Shaping a Nanobody Against a YlbF Family Regulator

A helical surface that mixes greasy side chains with hydroxyls, amides and charges poses a double problem: a binder must cover the nonpolar patches while giving partners to the polar groups it buries. Here that surface belongs to a YlbF family regulator from Bacillota, and the binder is a nanobody. All structures and outcomes come from computational prediction, and real binding may differ.

Target sequence: MREGRKNQMVIEKARELGIALSESQEFRRMLQARAAIEENETLANTINLLQEKQRMIADLLAEGGDSDNRIDLSTLSNEIDDIQTELMESGPFVEMLDAQHAFEALMQRVNRVIAACIGADFSDEPTGACGGDCGGCGGCKH

Starting nanobody: EVQLVESGGGLVQAGGSLRLSCVASGIGANVNNMAWYRQPPGNERDWVATILRNFPLYADSVKGRFTVSRDNAKNTLYLQMNSLEPEDTATYYCWDLSRNIWGQGTLVTVSS

This is the structural model for those sequences.
């Protein structure tokens, strides 16, 4: 009975973390950047075209064909380069990339804190990120 | 001509991590559109990951465990491999999609 309530507490803390993430400046920046893209139909269509060509390359690569697919892959790669060059001139697109990077960096920090607090095996370089923060986690040693 | 040289392979225990590098050299070299493939012993070469400038793509078998990235200033492609399993044992190759050029490969061995 009490052990089931401890698991329920873990789920409640996870919900609280999710809410805090959704209220973060990084998440709100990402939502605003995506909304700006959606308001620009031409930009949104160009991004969709890029994603479609990326999927086409992924499909060709998954088939394992190298000699039979070389011209198609080179053609698609060059088309993707052209689209990406155009997109990098777009302020809203660059902001979306920057916002996504910032949120991913936040998520990485959160994951490192969680891993440090539970003593998980760090496959990366644990830097002692939990040395000063682990008071709240109850005994991190990394 | 452009050459690709992989490095960073070696022996690692299951659950461990390894970072592979692929350096592109020669006139006109870049790492804009690159892929990682692997060839397990006695098997066909399998796609692992691709990066199209800033957009990575992953095979289902490595998604969430491997991260492909590039450093354009160093003409270097990276593959960060985490949570390695014995099934990840293979010779890893980098491949330039635009030029259809392969590296010589670097061996990764994951022991249980």

Residues are numbered sequentially along each chain, without an antibody numbering scheme. Every substitution is in the nanobody, and each variant is compared with the parent sequence, meaning the best design so far.

The nanobody's Phe55, in CDR2, rests against the target's Gln54, while Asn100, in CDR3, grazes the target's Arg70. After changing phenylalanine 55 to leucine and asparagine 100 to serine, does the binder attach better? Yes, it is predicted to, and this variant becomes the parent sequence. Leu55 still meets Gln54, and Ser100 brushes the target's Ser74. The pose shifts, bringing the binder's Leu97 against the target's Ser77 and giving Ser98 a backbone hydrogen bond to the target's Asn78. This reseating may explain the gain, but neither substitution can be credited alone.

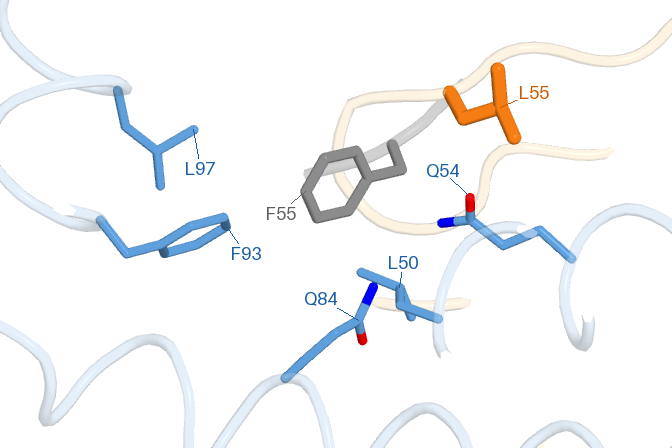
Phenylalanine 55 to leucine near the target's Gln54 and Gln84, with the old side chain gray, the new one orange and target residues blue. Dashes in these pictures mark polar contacts in a single prediction; the text counts only contacts that most of the models share.

Leu52, in CDR2, lies against the target's Gln54 and Ile57. What verdict does leucine 52 to arginine deserve? Strongly unfavourable, with predicted binding far lower. The variant has no dependable placement on the target, probably because a long, charged side chain suits the nonpolar Ile57 poorly.

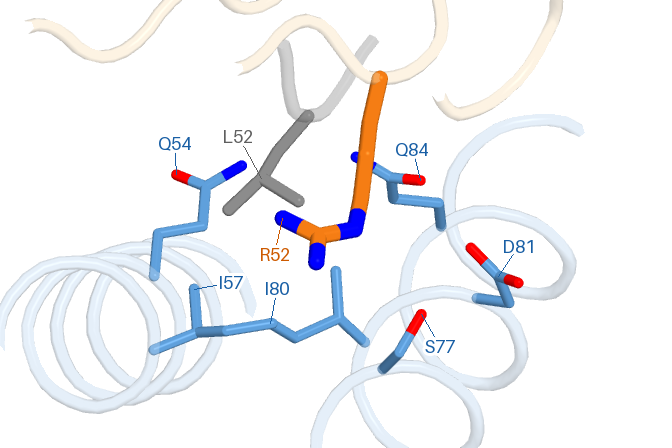
Leucine 52 to arginine beside the target's Gln54 and Ile57.

Ser98, in CDR3, hydrogen bonds to the target's Ser77 and Asp81, and through its backbone to Ser77 and Asn78. How would a binder carrying serine 98 to glutamate fare? Likely far worse than the parent. Its position on the target becomes uncertain. Glutamate removes a hydroxyl donor and plausibly brings a negative charge too close to Asp81.

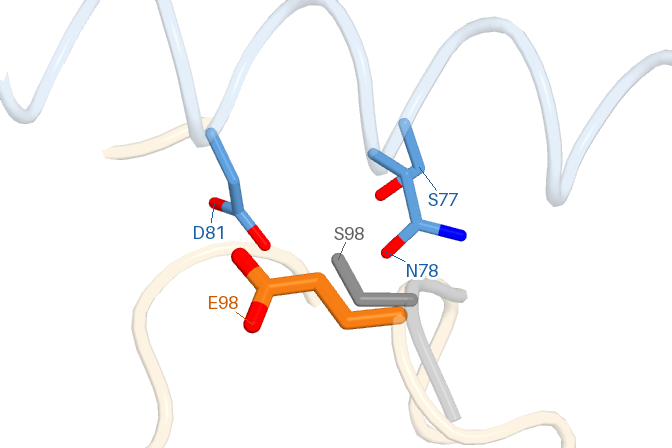
Serine 98 to glutamate, overlaid on the parent's pose, with the target's Ser77, Asn78 and Asp81.

Ser100 only skims the target's Ser74, whereas Ser98 bonds with Ser77, Asn78 and Asp81. Is serine 98 to histidine, together with serine 100 to arginine, expected to enhance or reduce affinity? It is expected to reduce it greatly, and no reliable arrangement emerges. A ring may crowd the space that Ser98 fills, and Arg100 could be repelled by the target's Arg70, but the effects cannot be separated.

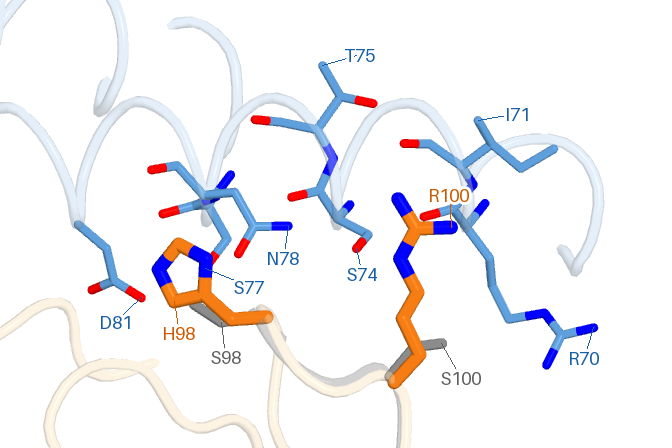
Serine 98 to histidine and serine 100 to arginine, overlaid on the parent's pose, near the target's Arg70, Ser74, Ser77 and Asp81.

Arg53, in CDR2, leans on the target's Gln84 and hydrogen bonds to it. Would arginine 53 to glycine, combined with serine 98 to aspartate beside the target's Ser77 and Asp81, leave binding unaffected? No, predicted binding drops steeply, and the complex is poorly defined. Glycine has no side chain to offer Gln84, and aspartate may repel Asp81, so either could be responsible.

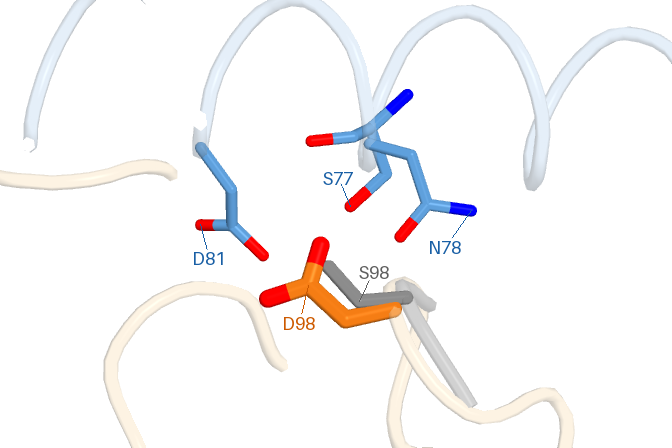
Serine 98 to aspartate, overlaid on the parent's pose, with the target's Ser77, Asn78 and Asp81.

The binder's Leu55 contacts the target's Gln54, and its Leu97, in CDR3, contacts Ser77. How would leucine 55 to valine plus leucine 97 to tyrosine change the interaction? It is predicted to weaken it severely, leaving no trustworthy binding geometry. Valine may fall short of Gln54 or tyrosine may be too bulky near Ser77, though neither is tested alone.

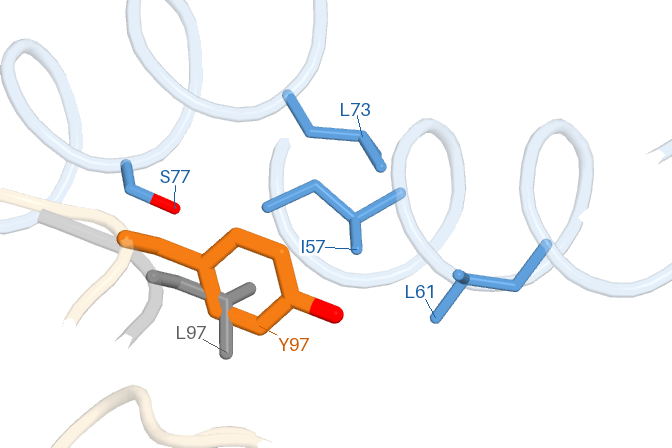
Leucine 97 to tyrosine among the target's Ile57, Leu61, Leu73 and Ser77.

Does the binder attach better after serine 98 to tyrosine, which replaces the partner of the target's Ser77, Asn78 and Asp81? No, it is predicted to attach far less well and cannot be placed with confidence. Tyrosine keeps a hydroxyl but holds it at the end of a large ring. Since this neutral residue also fares badly, size probably matters here as well as charge.

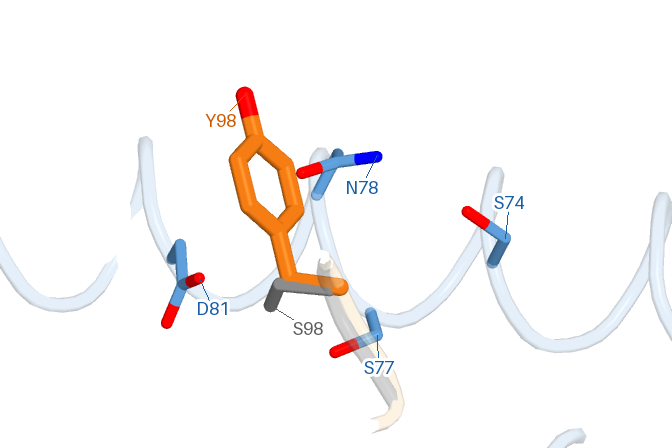
Serine 98 to tyrosine, overlaid on the parent's pose, with the target's Ser74, Ser77, Asn78 and Asp81.

What is the verdict on leucine 55 to isoleucine with leucine 97 to valine, altering the contacts with the target's Gln54 and Ser77 respectively? Very unfavourable in the prediction, with no settled pose. Both replacements remain nonpolar but branch next to the backbone, which suggests that shape matters at one or both positions.

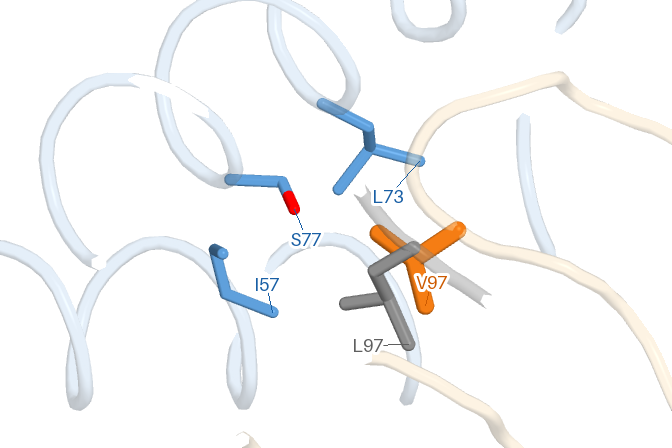
Leucine 97 to valine near the target's Ile57, Leu73 and Ser77.

How would the binder fare with only leucine 55 to glycine, at the contact with the target's Gln54? Likely much worse than the parent. The docking becomes doubtful, perhaps because glycine both removes the surface that meets Gln54 and loosens the CDR2 loop.

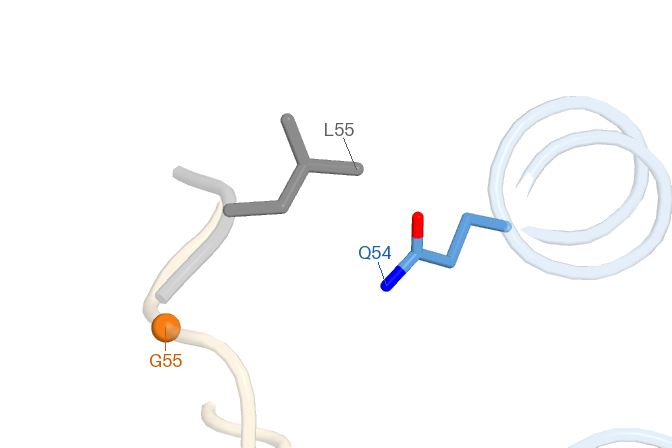
Leucine 55 to glycine opposite the target's Gln54.

Asn32, in CDR1, makes only glancing contact with the target's Asp81, while Leu55 sits against Gln54. Should asparagine 32 to isoleucine with leucine 55 to isoleucine enhance or reduce affinity? A large reduction is expected, and the pose is unresolved. Ile55 now appears in two poor variants, which casts suspicion on it, but a greasy residue beside Asp81 could also be costly.

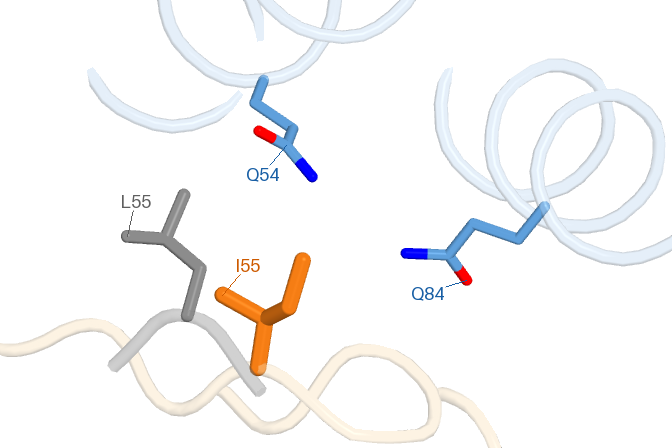
Leucine 55 to isoleucine near the target's Gln54 and Gln84.

The binder's Leu97 touches the target's Ser77, and Ser98 bonds with Ser77, Asn78 and Asp81. Is binding unaffected by leucine 97 to isoleucine with serine 98 to aspartate? No, it is predicted to drop, and no clear pose is found. Repulsion between Asp98 and the target's Asp81 is again plausible, although the branching of Ile97 may contribute.

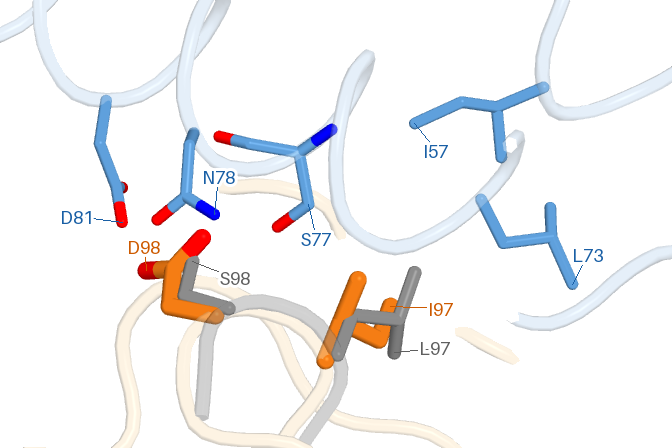
Leucine 97 to isoleucine and serine 98 to aspartate, overlaid on the parent's pose, with the target's Ile57, Ser77 and Asp81.

How would leucine 55 to arginine, opposite the target's Gln54, change the interaction? It is predicted to weaken it, and the placement is unreliable. Arginine could in principle hydrogen bond to glutamine, but this position seems to prefer a nonpolar side chain to a flexible, charged one.

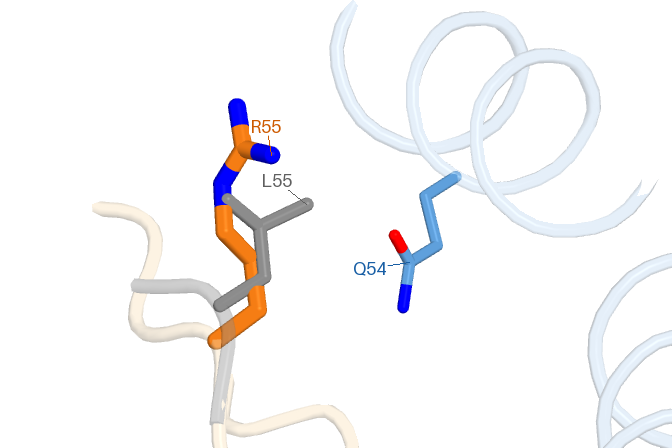
Leucine 55 to arginine opposite the target's Gln54.

Arg53 touches and hydrogen bonds to the target's Gln84. Does the binder attach better after arginine 53 to tyrosine? Yes, far better in the prediction, and this variant becomes the parent sequence. Tyr53 lies across the target's Ile80, Asp81 and Gln84 and hydrogen bonds to Asp81, while the binder's Asn33 gains a bond to the backbone of the target's Ser77. Tyrosine probably suits this mixed patch by combining a broad ring with a hydrogen bond donor.

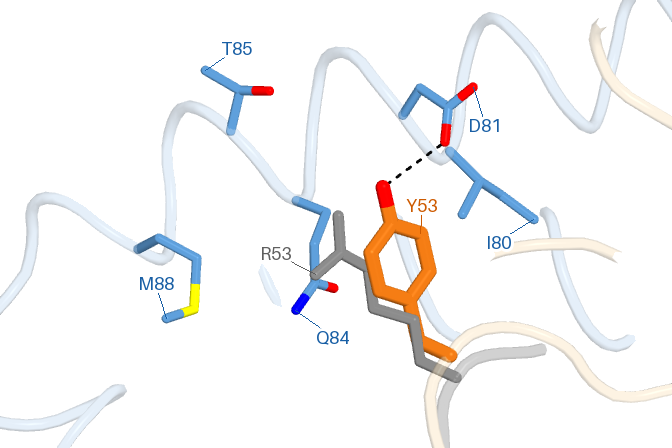
Arginine 53 to tyrosine beside the target's Ile80, Asp81 and Gln84.

Asn33, in CDR1, hydrogen bonds to the target's Asp81 and to both the side chain and backbone of Ser77. What verdict fits asparagine 33 to aspartate? Strongly unfavourable, as predicted binding falls sharply and the pose becomes uncertain. The shape hardly changes, so the likely cause is trading an amide donor for a negative charge facing Asp81.

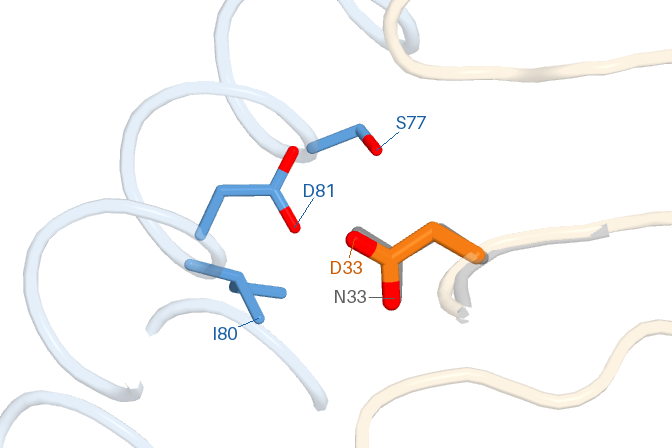
Asparagine 33 to aspartate, overlaid on the parent's pose, with the target's Ser77, Ile80 and Asp81.

Tyr53 covers the target's Ile80, Asp81 and Gln84 and hydrogen bonds to Asp81. How would the binder fare with tyrosine 53 to histidine? Likely far worse than the parent. His53 keeps a hydrogen bond to Asp81 and contact with Gln84, but no longer nestles against Ile80 or Asp81. This suggests that much of tyrosine's value comes from the surface its larger ring covers.

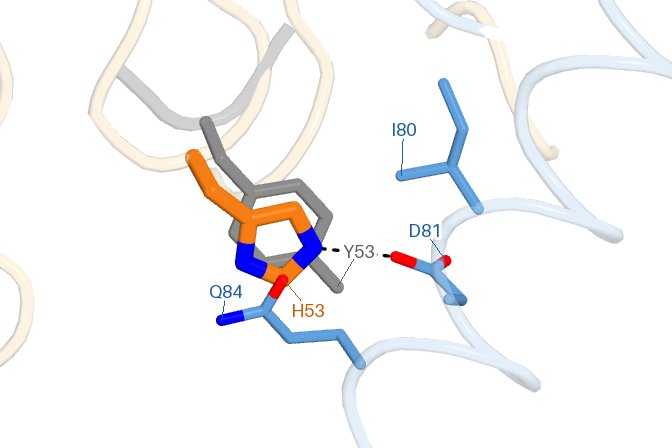
Tyrosine 53 to histidine beside the target's Ile80, Asp81 and Gln84.

Would asparagine 33 to proline, replacing the hydrogen bonding partner of the target's Ser77 and Asp81, enhance or reduce affinity? It is expected to reduce it greatly, with no convincing pose remaining. Proline cannot donate a hydrogen bond and may distort CDR1. Together with the aspartate result, this points to a need for a donor here.

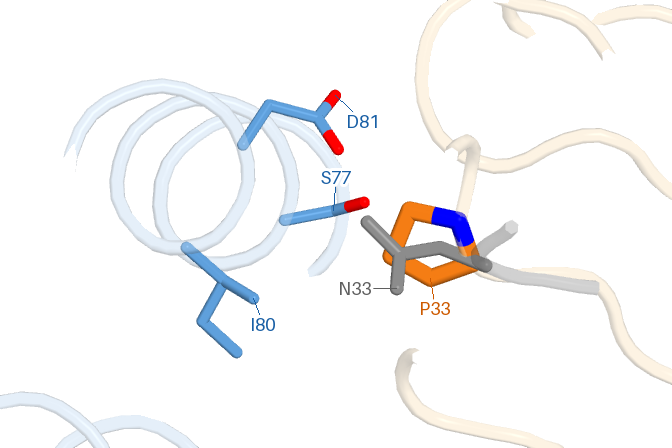
Asparagine 33 to proline, overlaid on the parent's pose, with the target's Ser77, Ile80 and Asp81.

The best design overall carries arginine 53 to tyrosine, phenylalanine 55 to leucine and asparagine 100 to serine. It is predicted to bind far better than the starting nanobody, though its modelled interface is only moderately certain.

Final nanobody: EVQLVESGGGLVQAGGSLRLSCVASGIGANVNNMAWYRQPPGNERDWVATILYNLPLYADSVKGRFTVSRDNAKNTLYLQMNSLEPEDTATYYCWDLSRSIWGQGTLVTVSS

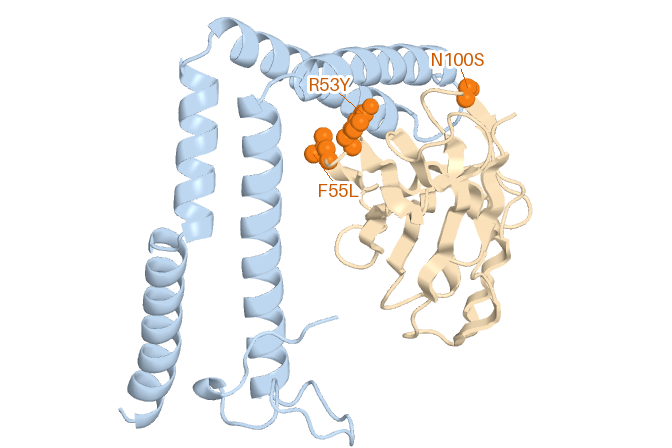
The final complex, with the target pale blue, the binder pale orange and side chains that differ from the start as orange spheres.

The predictions favor a binder that gives the target's Ser77 and Asp81 compact, neutral hydrogen bond donors, with asparagine at 33 and serine at 98, and that covers the target's Ile80 and Gln84 with tyrosine at 53. They favor leucines at 52, 55 and 97 against the target's Gln54, Ile57 and Ser77, although position 97 is never varied alone. Other modelled contacts go untested: the binder's Trp47, Thr50 and Leu57 meet the target's Leu61 and Ala58, and its Trp95 and Trp102 lie against the patch formed by Arg70 and Leu73. The predictions argue against negative charge facing Asp81, bulk at 98, proline at 33, arginine at 52 or 55, and smaller side chains that give up contact at 53 or 55.